The binder, a nanobody, covers a mostly helical surface of a DUF3077 domain-containing protein from Streptomyces, where nonpolar side chains lie among charged ones. Every binding outcome here is a prediction drawn from computed models of the complex, and neither structures nor outcomes are measured.

Target: MSTDPTTLYDPLYAPETDASYALPLDMAIDAAREQLAESSTANIHDHQAMIRAAVHLDMRLRQLVAALDKEANR

Starting nanobody: QVQLQESGGGLVQAGGSLRLSCAASGTTLSSVRSGWYRQAPGKEREFVATINKKGKTGYADSVKGRFTISRDNAKNTVYLQMNSLKPEDTAVYYCAVDSYSAETPFYWGQGTQVTVSS

In silico complex, binder last:
């Protein structure tokens, strides 16, 4: 575990390690719906549950955007 | 801590078959989305197949009809049956688990080499 100030800020997205999470669009949509169902029951007063929800929702949104961009040939 | 162990890779002639296995510990595969990805030398890692909590499957176009993903909940293991193998299928195959609420959302295995000779 590092005490470097830059590692105290852990970004939700790490593009160097996350690039291989790509899914085809229909599967990215399914995964996003599955995540919404899972995260919708999180207690907003539970700080750790909210962090986990944010991390997972961020990943799903990135997967979905990447799939949409691929369909639009971007 | 989640650990994924792939096995079943090897050398096979074109037209042949292999079955990859991914045994999981630290997570219950019936509660997550699982999948297989592959990476050929000099290429980016690419999606191969996925199976969700309810058993719904999805495949990359390049493997549809030839590859089948399945899960054995009693053994906590996900499989990739690969038939009609082609030299283009040569790659390191990685098992992946996609948790919906774990601290780290995505876990990878170490990979298993599949080599398809012409």
């Amino acid at each position: 575990m590092s005490t470097d100030p830059t590692t105290l800020y852990d970004p939700l997205y790490a593009p160097e390690t996350d690039a291989s999470y790509a899914l085809p669009l229909d599967m990215a949509i399914d995964a996003a719906r599955e995540q919404l169902a899972e995260s919708s029951t999180a207690n907003i007063h539970d700080h750790q549950a909210m962090i986990r929800a944010a991390v997972h929702l961020d990943m799903r949104l990135r997967q979905l955007v990447a799939a949409l961009d691929k369909e639009a040939n971007r | 801590q989640v650990q994924l162990q792939e096995s079943g890779g090897g050398l096979v002639q074109a037209g042949g078959s292999l079955r990859l296995s991914c045994a999981a510990s630290g997570t219950t595969l019936s509660s997550v989305r699982s999948g297989w990805y592959r990476q050929a030398p000099g290429k980016e890692r690419e999606f191969v197949a996925t199976i969700n909590k309810k058993g719904k499957t999805g495949y990359a176009d390049s493997v549809k009809g030839r590859f089948t993903i399945s899960r054995d909940n009693a053994k906590n293991t996900v499989y990739l049956q690969m038939n009609s193998l082609k030299p283009e299928d040569t790659a390191v195959y990685y098992c992946a688990v996609d948790s919906y609420s774990a601290e780290t959302p995505f876990y990878w295995g170490q990979g298993t080499q599949v080599t398809v000779s012409s």

Numbering is sequential along each chain, with no antibody scheme. Mutated residues are the binder's, and the residues they touch are the target's. Each variant is built on, and compared with, the best design so far.

The first variant combines N52S, G58T and F106L. In CDR2, N52 hydrogen-bonds to E34 and G58 grazes M27, while F106 in CDR3 rests on Y21. The prediction places it far below the starting design. No reliable pose emerges, so the responsible mutation cannot be identified.

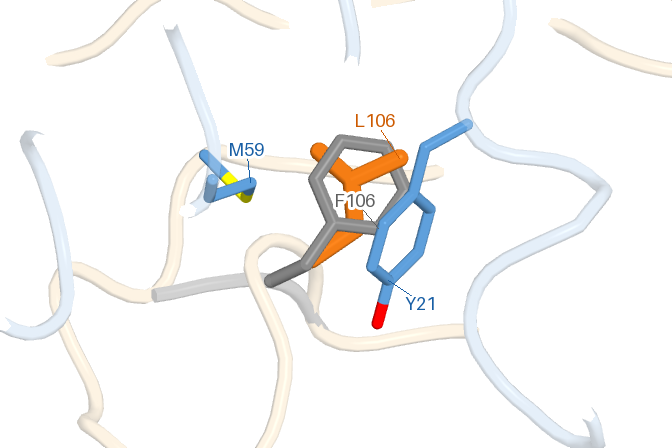
F106L laid onto the earlier pose near target Y21 and M59, with the old side chain gray, the new one orange and target residues blue. These views use one predicted model apiece and draw its polar contacts as dashes; some don't hold up in repeat predictions, and the text doesn't count them.

T50D, Y100H and P105F come next. T50 lies against M27, P105 against V55, H56 and M59, and Y100 around E34, Q35 and E38, with a hydrogen bond to E34. The binder is predicted to become neither tighter nor weaker. In a shifted pose, D50 only brushes M27, H100 makes a backbone hydrogen bond with R52, and F105 covers H56 and M59. A new salt bridge from binder R33 to target D30 may help offset the lost contacts.

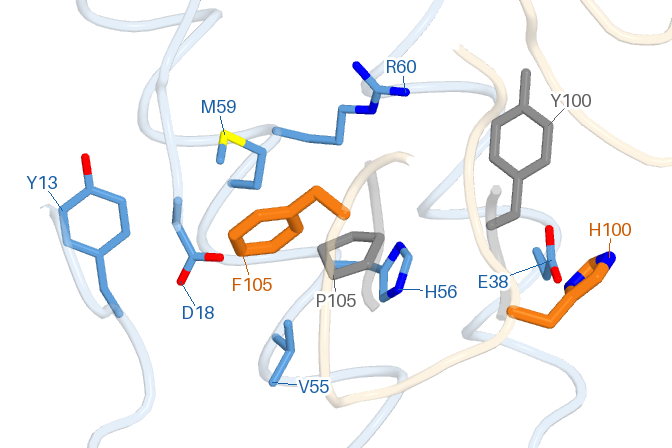
P105F and Y100H, with target residues including E38, V55, H56 and M59.

G58R alone puts a long, charged side chain where glycine just reaches M27. With it, the binder is expected to grip far worse, and no dependable pose is found. Arginine may simply not fit, despite the acidic target residues nearby.

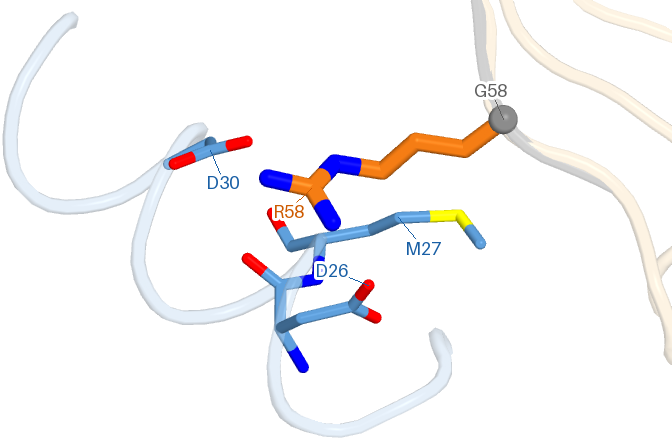
G58R laid onto the earlier pose near target D26, M27 and D30.

S99G, A102M and F106I all alter CDR3, where S99 and A102 make backbone hydrogen bonds with H56 and F106 meets Y21. In this variant, the modelled interaction is weakened. G99 and I106 keep those partners and M102 moves onto I51, but binder Y100 loses its bond to target E34. Rearrangement of the loop could explain the decline.

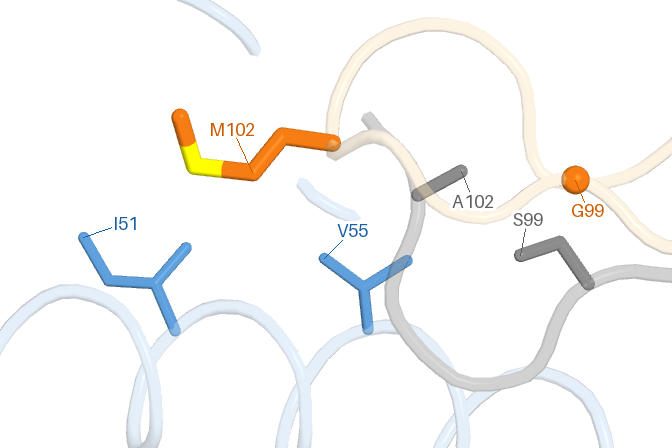
A102M and S99G near target I51 and V55, with the old binder laid onto the new pose.

R33M, D98E and Y100S replace R33 in CDR1, which forms a salt bridge with E34; D98, which forms one with R60; and Y100, which also binds E34. The prediction ranks this variant above the starting design, and all three mutations are carried forward. The pose shifts: M33 settles on L23, S100 skims R52 and H56, and E98 keeps R60 while reaching M59 and Q63. Glutamate's extra length and methionine's nonpolar surface plausibly suit these sites, though their contributions cannot be separated.

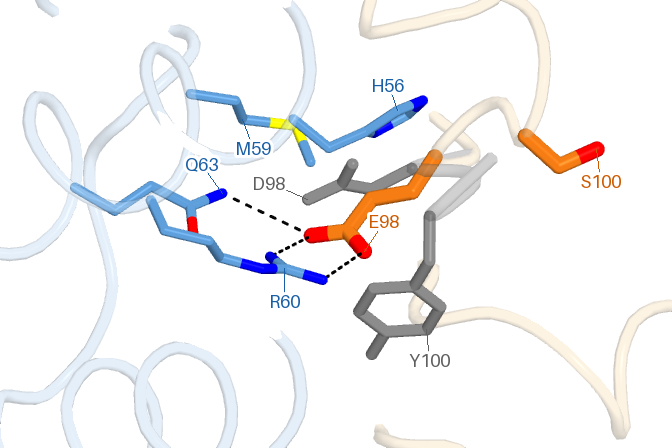
Y100S and D98E near target H56, M59, R60 and Q63, with the old binder laid onto the new pose.

K56A removes a CDR2 lysine that pairs with both D26 and D30 and leans on M27. Once it is introduced, predicted binding becomes weaker. Alanine retains only a glancing contact with M27, which suggests that this acidic patch needs a long, positive partner.

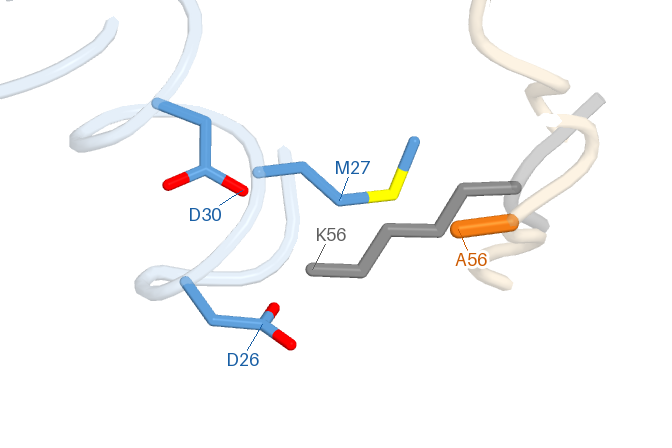
K56A beside target D26, M27 and D30.

N52M changes a residue that now sits against M27. With it, the modelled grip is worse. Methionine spreads over M27, D30 and A31, but the salt bridges from binder K53 to target E34 and from binder K56 to target D26 disappear. The added packing apparently does not repay that loss.

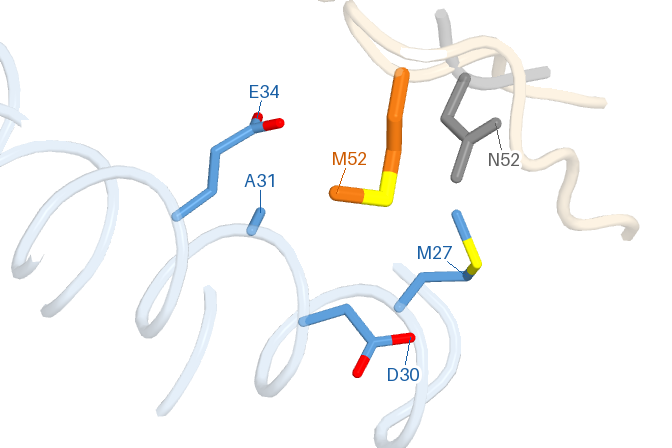
N52M among target M27, D30, A31 and E34.

S101K replaces a CDR3 serine that makes a backbone hydrogen bond with H56. The predicted interaction is preserved, and serine stays. Lysine keeps the same bond and adds no contact, probably because its side chain points away from the target.

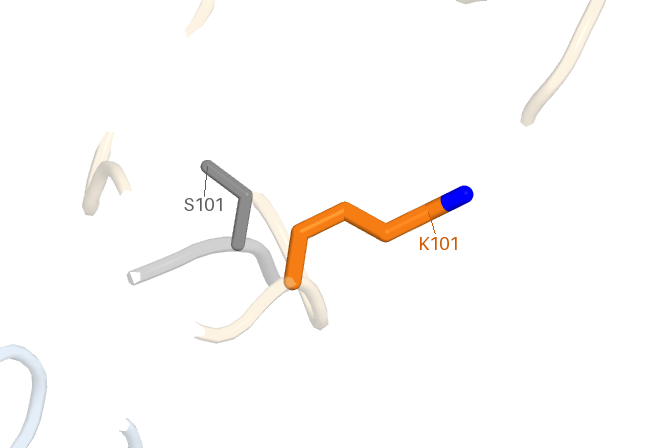
S101K, with no target residue close enough to be drawn.

F106D puts a charge in place of a ring that now contacts E16, S20, Y21 and M59. The calculation places it below the best design so far. Aspartate hardly reaches Y21, and in the shifted pose binder Y37 loses target S20. A negative charge may be unwelcome near E16 and the nonpolar M59.

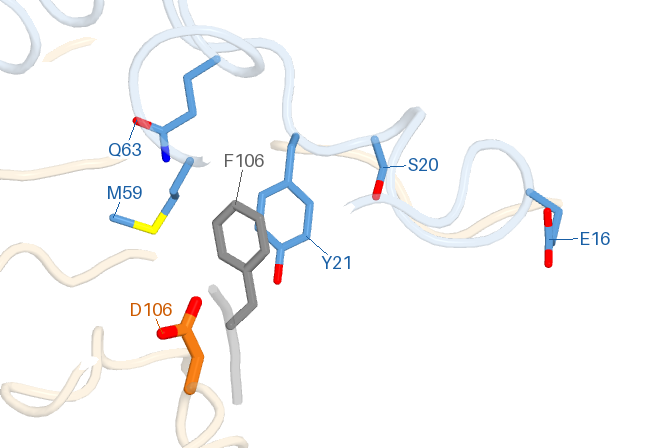
F106D near target E16, S20, Y21, M59 and Q63.

F106Y adds a hydroxyl to that same ring. The binder is predicted to become weaker. Tyrosine keeps M59 and hydrogen-bonds to Q63, but the pose moves and framework residues Y37 and W108 both lose target S20. Accommodating the hydroxyl may cost more than its bond returns.

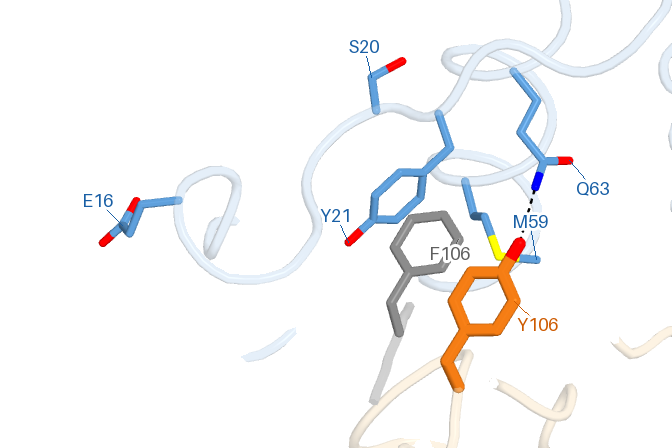
F106Y near target E16, S20, Y21, M59 and Q63.

F106T swaps the ring, with its contacts to E16, S20, Y21 and M59, for a small, branched side chain. With it, the binder is expected to grip better, and the mutation is kept. Threonine itself only grazes M59. As the pose shifts, binder Y37 trades target S20 for Y21, binder R45 also meets Y21, and binder M33 moves from target L23 to M27. A small, uncharged residue seems to let the framework close around the target's tyrosine.

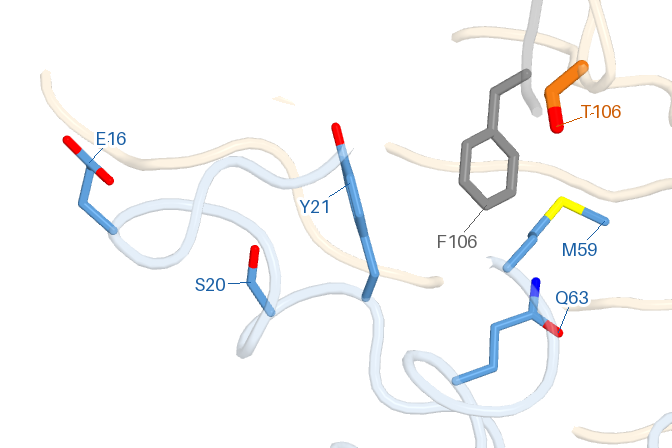
F106T near target E16, S20, Y21, M59 and Q63.

S101I changes a serine now in only faint contact with H56. In this variant, the computed interaction is weakened. Isoleucine barely reaches R52, while binder A102 comes off target I51 and R52 and binder R45 off target Y21. Since lysine was tolerated in the earlier background, branching near the backbone may matter more than size.

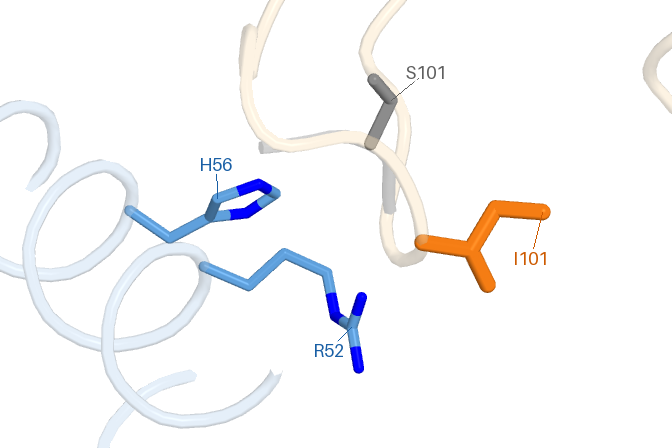
S101I beside target R52 and H56.

G58M, E98W and P105Y enlarge three residues: G58 next to P24 and M27, E98 paired with R60, and P105 on V55 and H56. The prediction puts the variant far below the best design so far. No credible pose results, leaving crowding and the loss of the acidic partner for R60 as possible causes.

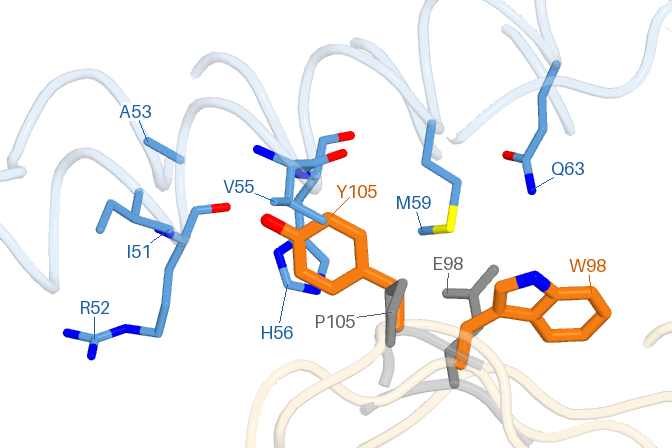
P105Y and E98W laid onto the earlier pose near target residues including V55, H56, M59 and Q63.

T28I, E98D and A102P alter a CDR1 residue with no steady contact, the partner of R60, and the alanine against I51 and R52. Once they are introduced, modelled binding becomes weaker. I28 remains free of the target, and D98 and P102 keep the same partners, so the contacts do not explain the drop.

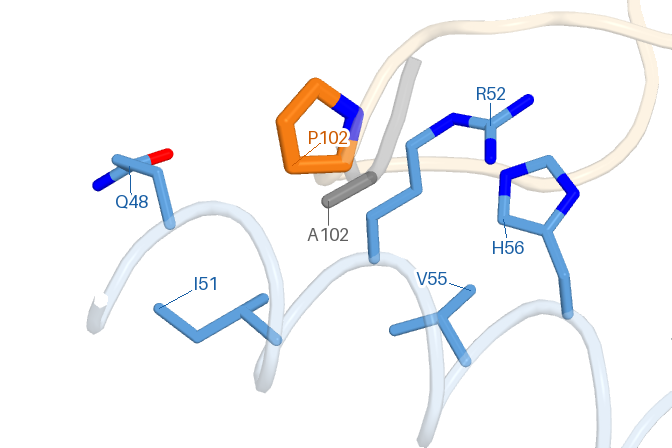
A102P near target Q48, I51, R52, V55 and H56.

K56T, G58I and P105F replace the lysine bridging D26 and D30, the glycine beside P24 and M27, and the proline on V55 and H56. The predicted grip is far worse. In an altered pose, T56 has no stable contact, I58 presses on P24 and M27, and F105 lies on H56 and M59. Lost salt bridges and bulk at position 58 are the likelier causes, since an earlier variant tolerated P105F.

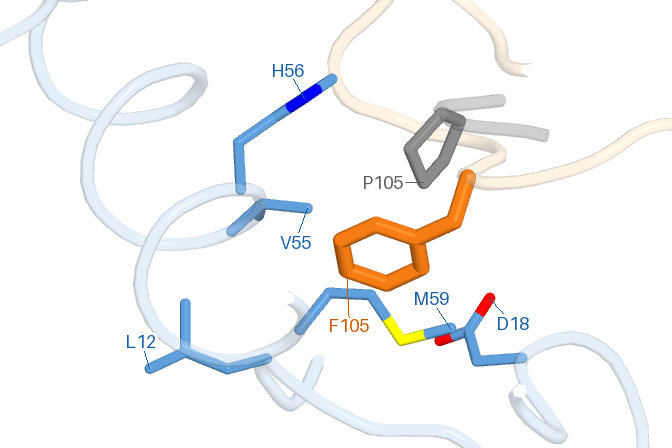
P105F near target L12, D18, V55, H56 and M59.

A102L alone enlarges the residue against I51 and R52. The modelled interaction is weakened. Leucine keeps both and adds Q48, but binder S99 loses its backbone bond with target H56 and binder M33 leaves target M27. The larger side chain probably nudges CDR3 out of place.

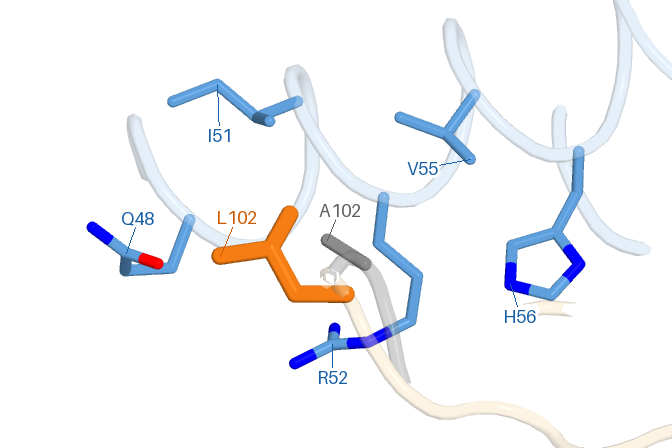
A102L near target Q48, I51, R52, V55 and H56.

T50R, G58A and E98D change T50 on M27, G58 beside P24 and M27, and E98 opposite R60. The calculation places this variant far below the best design so far, without a trustworthy pose. Arginine and alanine may crowd the area around M27, but neither is tested alone.

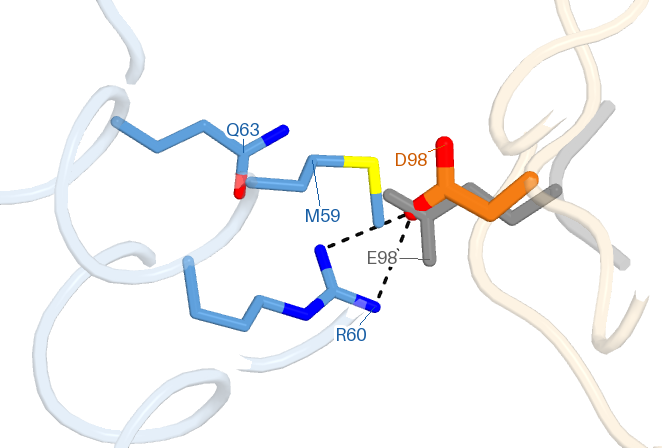
E98D near target M59, R60 and Q63.

S101P, A102F and T106S replace S101, lightly touching H56; A102, against I51 and R52; and T106, lightly touching M59. The binder is predicted to become far weaker. P101 meets V55 and H56, F102 rests on V55, and S106 has no lasting contact. Binder S99 loses target H56 and binder P105 loses target V55, suggesting a distorted loop.

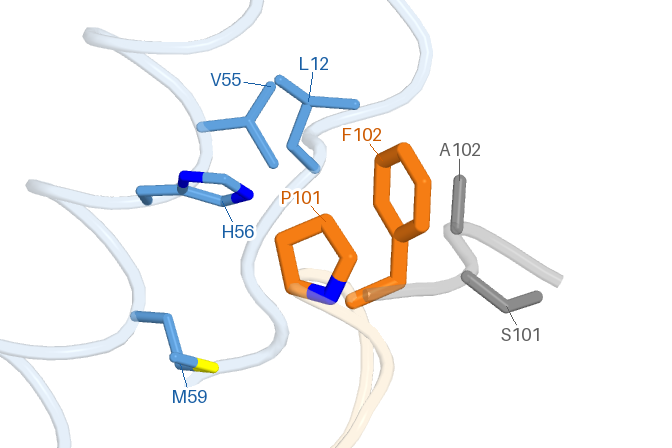
A102F and S101P near target L12, V55, H56 and M59, with the old binder laid onto the new pose.

The best design overall carries R33M, D98E, Y100S and F106T. It is predicted to bind far better than the starting design, with moderate confidence in the modelled interface.

Final nanobody: QVQLQESGGGLVQAGGSLRLSCAASGTTLSSVMSGWYRQAPGKEREFVATINKKGKTGYADSVKGRFTISRDNAKNTVYLQMNSLKPEDTAVYYCAVESSSAETPTYWGQGTQVTVSS

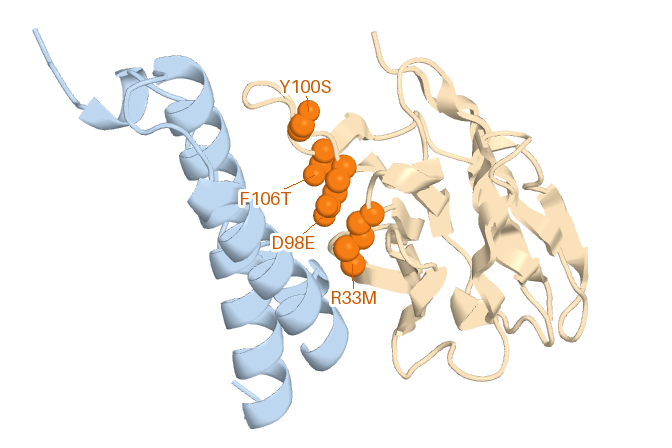
The final complex, with the target pale blue, the binder pale orange and side chains that differ from the start as orange spheres.

The predictions favor a binder that covers the target's nonpolar patches and pairs with the charges beside them. Framework Y37, R45, F47 and W108 surround target Y21, helped by a small, uncharged threonine at binder position 106 rather than aspartate or an aromatic ring. Binder M33, T50 and N52 cover target M27. Positive side chains face the acidic residues, with binder K56 on target D26 and D30 and binder K53 on target E34, while the negative binder E98 meets target R60. In CDR3, compact A102 and P105 fit against target I51, R52, V55 and H56.

The models argue against removing the binder's lysine at 56, enlarging its position 102, or placing methionine at 52 or isoleucine at 101. Binder G58 is best left alone: every variant replacing it fares far worse, although only arginine is tested by itself. On this surface, extra contact from a larger side chain often comes at the expense of contacts elsewhere.